# Reading a nanobody interface with a SWIM-type domain protein

The surface this nanobody covers is an exposed strand, flanked by loops and helices, on a SWIM-type domain-containing protein from Sulfolobaceae. It offers backbone groups for hydrogen bonding and a mix of hydrophobic and charged side chains. Every structure and binding outcome here comes from computation, not experiment.

Target sequence: MSSNQTNRLLLKARRVVKEGRFVSLTLNDALFRIFIYIGRNNDYILNLNFCSCSFYIFNVVLRGKYDFCYHVLGLKYALEKDQITKIELYADDFKEILTEIYAYGKSLKLRRILNKVES

Starting nanobody: EVQLVESGGGVVQPGGSLRLSCAASGFTISSSFMYWYRQAAGIERELIAAIFPNGGTKYVDSVKGRFTISRDNSENTMYLQMNSLRAEDTGLYYCARGYRITTGGKKRVLPDSWGQGTLVTVSS

In silico complex, binder last:
């Protein structure tokens, strides 16, 4: 990955962290945790080594042209800066959110919760 | 589908005791963050007790030592044992399920499901 490619990803990662797009969902007791990137049209499940976005799948996993996507970089920064919204939920809502992301690419349930947090 | 039903309210003299029940359906109480709230006339609902999935509990200072939150997982029911009742404990008592939200180290409760409430009157 070139120096110019790295700089472009870093700039975008810093921008999306400031936009507050990183959420962690934890089951009760914080024994199980996943991270979600809230995109404009899609939600992505991710950690520091993986993202469900198309860029990661095609350009990192399949083609090997990039080391990471800007969502993974953004997650790293969001964790370092403590700029993550943590939601501790019960199992049924956790299941509903994941099912919606898998089936439809985004969770309206999660977005409704986040809207209530902002109000 | 999610339903919470409170019961056990009534009229009691100061110093008396009551046990409130919250029967839940449509979800498992033991895997949820569960809360008791109360509302006195002319005041917003206040959180008074919480029970967490790990069994941990928390209380506001005004009820600490007098009230005990508990649950019976086989009955999917939460309880509030209220002892040494005072006139200021009079109000409508609600059980609730909600999320716990943390932003910048600050924790808050976001209730999403409520029961209808059960009335507790403490009078001589």
């Amino acid at each position: 990955m070139s120096s110019n490619q790295t700089n472009r990803l870093l700039l975008k990662a810093r921008r999306v962290v400031k936009e507050g797009r990183f959420v962690s969902l934890t089951l009760n007791d914080a024994l199980f945790r996943i991270f979600i990137y809230i995109g404009r049209n899609n939600d992505y499940i991710l950690n520091l080594n993986f993202c469900s976005c198309s860029f990661y799948i095609f350009n990192v996993v399949l083609r090997g042209k990039y080391d990471f996507c800007y969502h993974v970089l953004g997650l790293k920064y969001a964790l370092e800066k403590d700029q993550i919204t943590k939601i501790e939920l019960y199992a049924d809502d956790f299941k509903e959110i994941l099912t919606e992301i898998y089936a439809y690419g985004k969770s309206l349930k999660l977005r409704r919760i986040l809207n209530k947090v902002e109000s | 589908e999610v339903q919470l039903v409170e019961s056990g309210g009534g009229v009691v003299q100061p110093g008396g005791s009551l046990r409130l029940s919250c029967a839940a359906s449509g979800f498992t109480i033991s895997s949820s963050f569960m809360y008791w709230y109360r509302q006195a006339a002319g005041i917003e609902r206040e959180l008074i007790a919480a029970i967490f999935p790990n069994g941990g509990t928390k209380y506001v200072d005004s009820v600490k030592g007098r009230f005990t939150i508990s649950r019976d997982n086989s009955e999917n029911t939460m309880y509030l044992q209220m002892n040494s009742l005072r006139a200021e404990d009079t109000g409508l008592y609600y059980c609730a399920r909600g999320y716990r939200i943390t932003t910048g180290g600050k924790k808050r409760v976001l209730p999403d499901s409520w029961g209808q409430g059960t009335l507790v009157t403490v009078s001589s």

Numbering runs sequentially along each chain, without an antibody scheme. All mutations are in the binder, and each variant is built on and compared with the reference, the best design so far.

## CDR1 and CDR2 beside the target loop

Would the variant with Phe33 to Ala and Asn54 to Ser outcompete the starting design for the target?

Result: Yes, the prediction is that it would. In CDR1, Phe33 rests against target Asn28 and Glu88, contacts that alanine gives up. In CDR2, Ser54 hydrogen bonds to target Asp29, where asparagine only packed. Binder Tyr99 also gains contact with target Ile87 and loses a hydrogen bond to target Lys109. A small hydroxyl may suit the acidic loop, though neither mutation is tested alone. Both enter the reference.

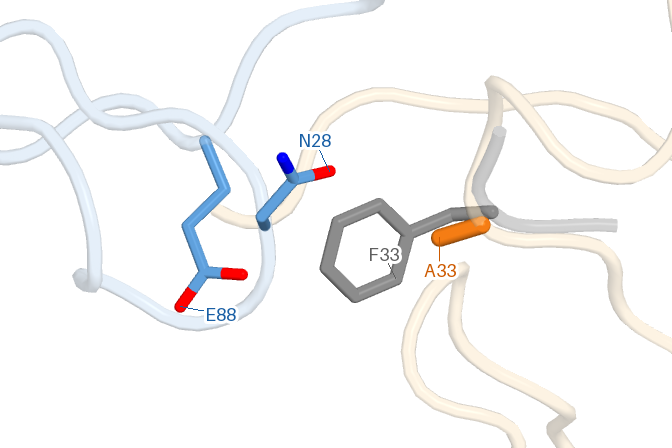
Phe33 to Ala, with the old side chain in gray, the new one in orange, and target Asn28 and Glu88 in blue. Each close-up shows one of several predicted models, with close polar atoms joined by dashes; only those that persist from model to model count as bonds in the text.

## CDR3 and its neighbours along the strand and helices

How does binding shift, if at all, with Tyr99 to Arg and Thr103 to Ile, both in CDR3?

Result: Predicted binding shifts downward. Tyr99 lies among target Ile87, Leu89, Tyr90 and Ile113 and hydrogen bonds to target Asp93. Arginine forms a salt bridge with that aspartate, but loses Ile87 and Leu89 and brings positive charge near target Lys109. Ile103 adds packing against target Thr85. The losses at position 99 probably dominate, and the reference stays.

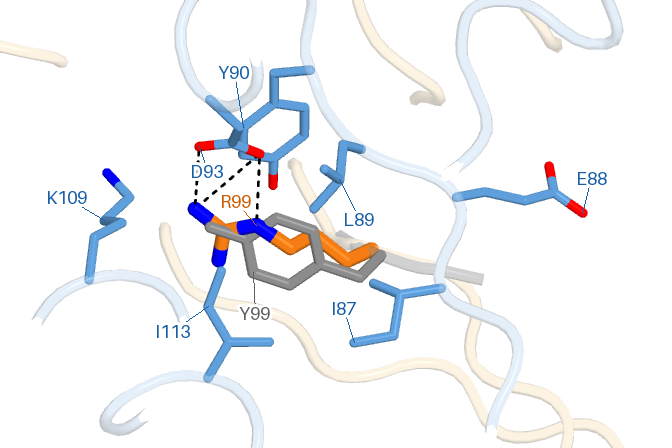
Tyr99 to Arg among target Ile87, Leu89, Tyr90, Asp93, Lys109 and Ile113.

Is the variant with Phe52 to Trp and Arg108 to Val a gain or a loss for binding?

Result: A loss, as modelled. Phe52 in CDR2 only grazes target Asp29, and tryptophan finds no lasting contact. Arg108 in CDR3 lies against target Val117 and hydrogen bonds to its backbone, while the short, nonpolar valine does neither. That seems the likelier cost, despite a new hydrogen bond from binder Thr103 to target Thr85.

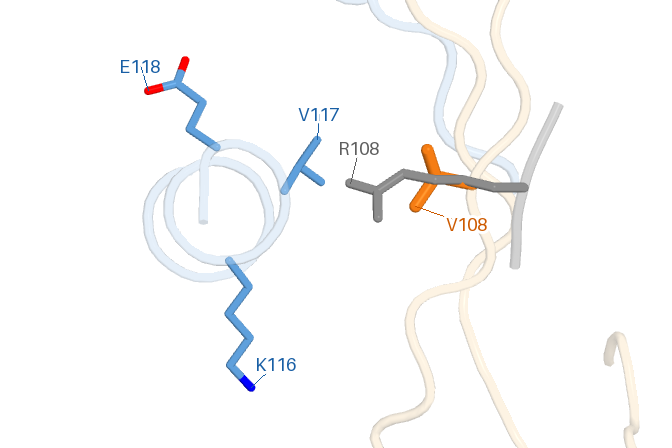
Arg108 to Val beside target Lys116, Val117 and Glu118.

Judge the variant with Gly98 to Asp and Thr102 to Phe: does binding drop?

Result: Yes, computed binding drops sharply. In the reference, the Gly98 backbone hydrogen bonds to target Tyr90, and Thr102 pairs backbone to backbone with target Lys86. The variant cannot be placed reliably, so its contacts are unknown. Either larger side chain might disturb the close approach of CDR3 to the strand.

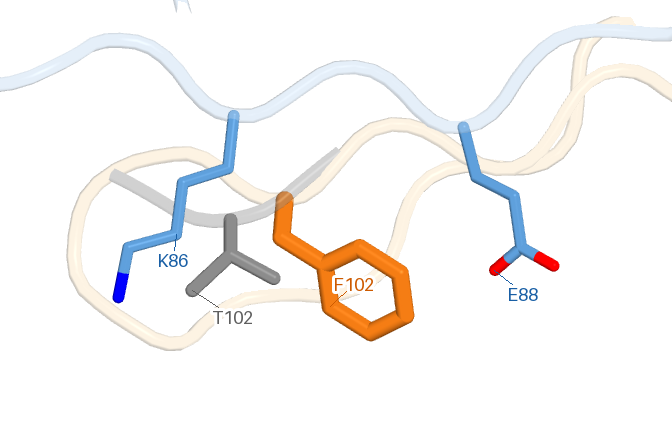
Thr102 to Phe beside target Lys86 and Glu88.

Compared with the reference, does Gly98 to Asp together with Ile101 to Asp improve binding?

Result: No, predicted binding declines steeply. Ile101 normally sits against target Ile87 and Val117, a hydrophobic spot where a carboxylate would be costly to bury. No dependable bound structure emerges to check that idea, and replacing Gly98 beside target Tyr90 could also be responsible.

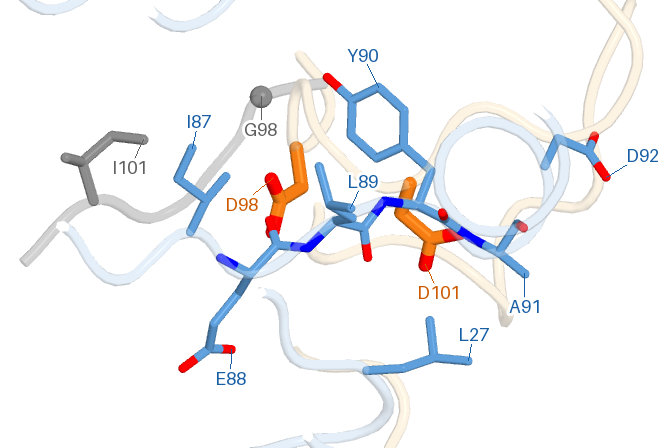
Ile101 to Asp and Gly98 to Asp, laid onto the reference pose, near target Ile87, Glu88, Leu89 and Tyr90.

How does the binder fare against the reference with Tyr99 to Leu and Thr102 to Val?

Result: It is expected to underperform by a wide margin. Leucine lacks the ring that Tyr99 sets among the target's hydrophobic residues and the hydroxyl that can reach target Asp93. Valine keeps the shape of Thr102, next to target Lys86, but removes its hydroxyl. Without a trustworthy pose, these remain only possible causes.

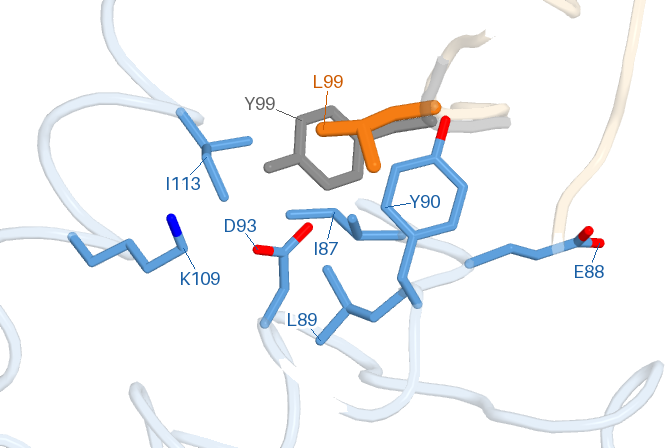
Tyr99 to Leu among target Ile87, Leu89, Tyr90, Asp93 and Ile113.

Would a variant carrying Ser32 to Ile and Tyr99 to Val outcompete the reference?

Result: No, it is predicted to lose heavily. Both Ser32 in CDR1 and Tyr99 touch target Tyr90 in the reference, whereas the variant has no convincing placement. Valine may be too short to fill the tyrosine's space, and isoleucine may crowd a spot that serine fits.

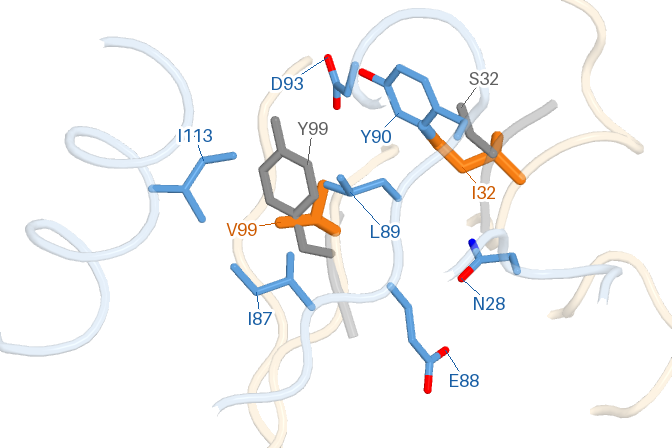
Tyr99 to Val and Ser32 to Ile near target Asn28, Leu89, Tyr90 and Asp93.

Which way, if any, does binding move when Tyr99 to Arg is paired with Asp112 to Glu?

Result: Computed binding moves far downward. Arg99 forms a salt bridge with target Asp93 and a hydrogen bond to the backbone of target Glu88, yet again loses target Ile87 and Leu89 and approaches target Lys109. In CDR3, Glu112 keeps the aspartate's contacts with target Tyr90 and escapes the like charge of Asp93. Polar gains apparently cannot replace the ring's packing, though the contacts do not explain the size of the fall.

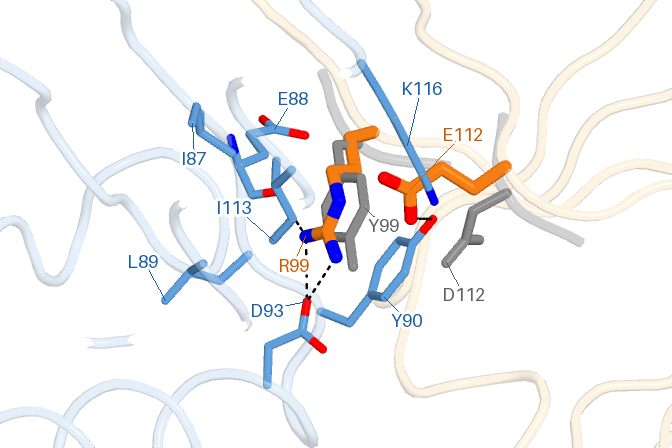
Tyr99 to Arg and Asp112 to Glu near target Glu88, Tyr90, Asp93 and Ile113.

Do Tyr99 to Lys and Arg100 to Tyr add up to a gain or a loss?

Result: A predicted loss. Lys99 retains much of the tyrosine's packing and forms a salt bridge with target Asp93, but misses target Ile87. Tyr100 keeps the backbone pairing with target Glu88, trading the salt bridge to it for a hydrogen bond to target Asp29. Binder Ile101, Arg108 and Leu110 also lose contacts at target Lys116 and Val117, suggesting that CDR3 sits less snugly on that helix.

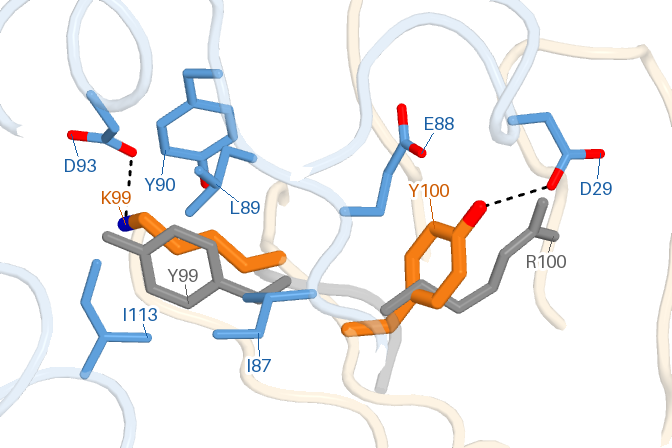
Tyr99 to Lys and Arg100 to Tyr near target Asp29, Ile87, Glu88 and Asp93.

Consider Arg100 to Asn with Arg108 to Lys: does binding drop?

Result: Yes, modelled binding drops. Asn100 keeps the backbone pairing with target Glu88 but loses the packing and salt bridge. Lys108 still hydrogen bonds to the backbone of target Val117, without resting against that residue. Although binder Thr103 gains a hydrogen bond to target Thr85, the smaller side chains may cover too little surface.

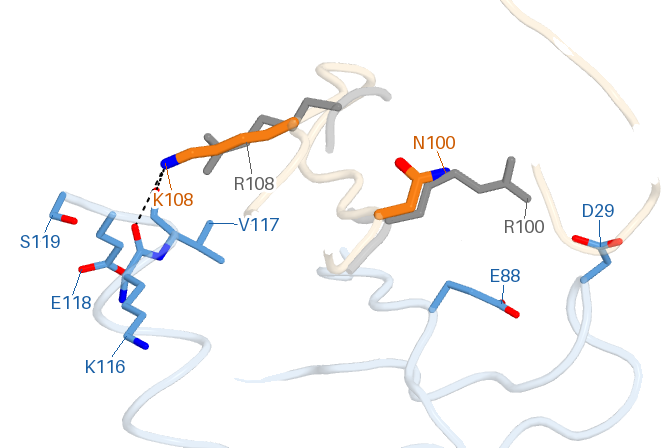
Arg100 to Asn and Arg108 to Lys near target Asp29, Glu88, Lys116 and Val117.

## The strand and its borders

Does binding improve over the reference with Ala33 to Gln and Thr103 to Ile?

Result: Yes, predicted binding improves greatly. Where alanine made no steady contact, Gln33 reaches target Glu88, lying against it and hydrogen bonding to its backbone. Ile103 settles on target Thr85, which threonine only brushed. Binder Tyr99 gains a backbone hydrogen bond to target Tyr90, while binder Arg100 loses its salt bridge to Glu88, so that bridge appears dispensable.

A fuller grip along the strand is a plausible explanation. Ile103 also appeared in a losing variant, alongside Arg99, and neither mutation here can take sole credit. Both are carried into the new reference.

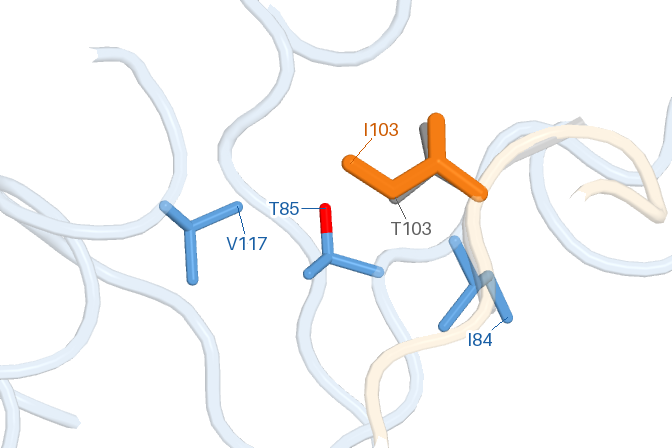
Thr103 to Ile beside target Ile84, Thr85 and Val117.

How do Ser31 to Gly and Gly104 to Arg affect the binder relative to this reference?

Result: The variant is predicted to roughly match it. Position 31 in CDR1 skims target Tyr90 and Ala91 with either residue. In CDR3, Gly104 grazes target Asp82, and arginine adds only glancing contact with target Lys81 and Gln83. Both positions seem peripheral, and neither mutation is kept.

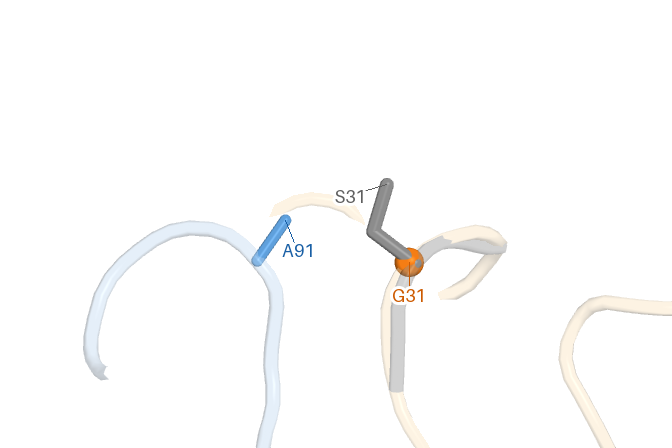
Ser31 to Gly beside target Ala91.

## Around target Tyr90 and Asp93

Would the combination of Ser54 to Tyr and Tyr99 to Leu outcompete the reference?

Result: No, it is expected to fall far behind. Ser54 by now scarcely reaches target Asp29, whereas Tyr99 is surrounded by target residues and hydrogen bonds to target Tyr90 and Asp93. As with the earlier Leu99 variant, no reliable pose appears. This points to the missing Tyr99, although added bulk at position 54 may contribute.

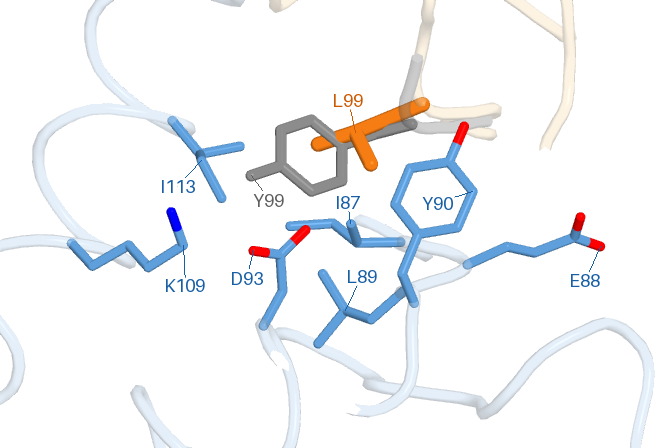
Tyr99 to Leu with target Ile87, Leu89, Tyr90, Asp93 and Ile113.

What shift in binding, if any, follows from Gln33 to Pro and Asp112 to Glu?

Result: A large downward shift is predicted. Proline has no hydrogen bond donor, gives up the glutamine's hold on target Glu88 and merely brushes target Tyr90. Glu112 still hydrogen bonds to Tyr90, but no longer packs against it and stays near the like charge of target Asp93. Binder Tyr99 loses its backbone bond to Tyr90 too. Either mutation could be loosening this region.

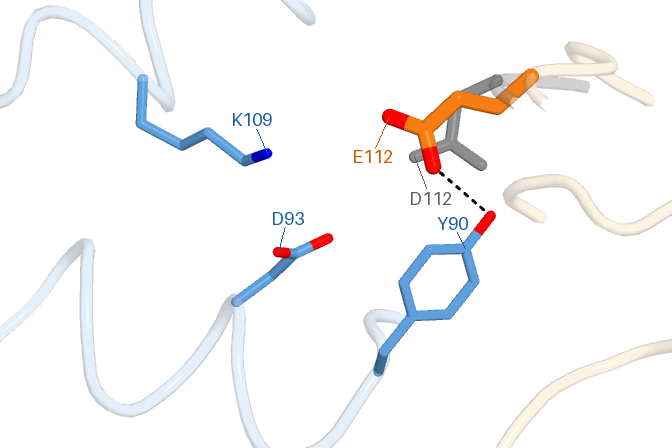
Asp112 to Glu beside target Tyr90, Asp93 and Lys109.

Is Ser32 to Phe combined with Tyr99 to Lys a gain or a loss for binding?

Result: A large computed loss. Both original residues touch target Tyr90, and the variant's position is too uncertain to assign contacts. Lys99 did yield a pose in an earlier design, so a bulky ring at position 32 may compound the loss of the tyrosine, though other differences cloud the comparison.

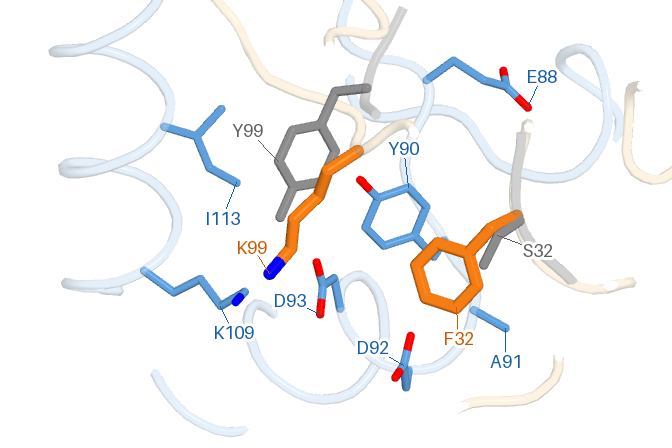
Tyr99 to Lys and Ser32 to Phe, laid onto the reference pose, near target Tyr90, Asp93, Lys109 and Ile113.

## The whole interface

The best design overall carries Phe33 to Gln (by way of alanine), Asn54 to Ser and Thr103 to Ile, and is predicted to bind far better than the start.

Final sequence: EVQLVESGGGVVQPGGSLRLSCAASGFTISSSQMYWYRQAAGIERELIAAIFPSGGTKYVDSVKGRFTISRDNSENTMYLQMNSLRAEDTGLYYCARGYRITIGGKKRVLPDSWGQGTLVTVSS

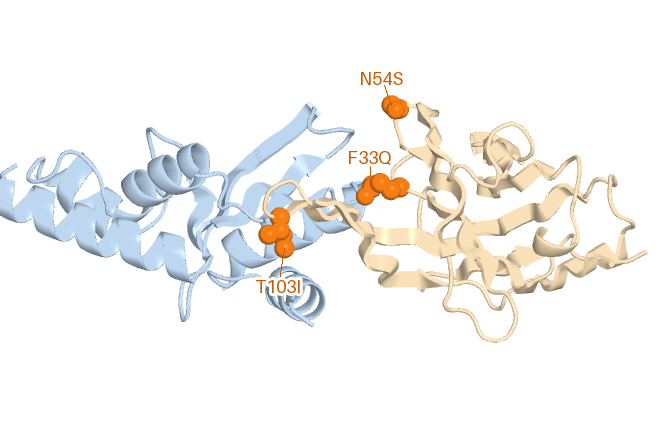
The final complex, with the target in pale blue, the binder in pale orange and the side chains that differ from the start as orange spheres.

The predictions favor a CDR3 that follows the target strand, with binder positions 100 and 102 pairing backbone to backbone with target Glu88 and Lys86. They favor tyrosine at 99, whose ring fits among target Ile87, Leu89, Tyr90 and Ile113 while its hydroxyl reaches target Asp93. Every variant with an aliphatic or positive residue there fares worse, although each carries a second mutation.

Around that core, the preferred binder has a long polar glutamine at 33 for the backbone of target Glu88, and hydrophobic isoleucines at 101 and 103 for target Ile87 and Thr85. Binder Arg108 and Leu110 hold the helix at target Val117 and Lys116, while binder Ser32, Arg97, Gly98 and Asp112 surround target Tyr90.

On the evidence of paired mutations, the predictions discourage bulk at binder positions 32 and 102, aspartate at 98 or 101, proline at 33, glutamate at 112, and replacing the arginines at 100 and 108. Above all, they favor keeping close packing and backbone hydrogen bonds over trading them for a salt bridge.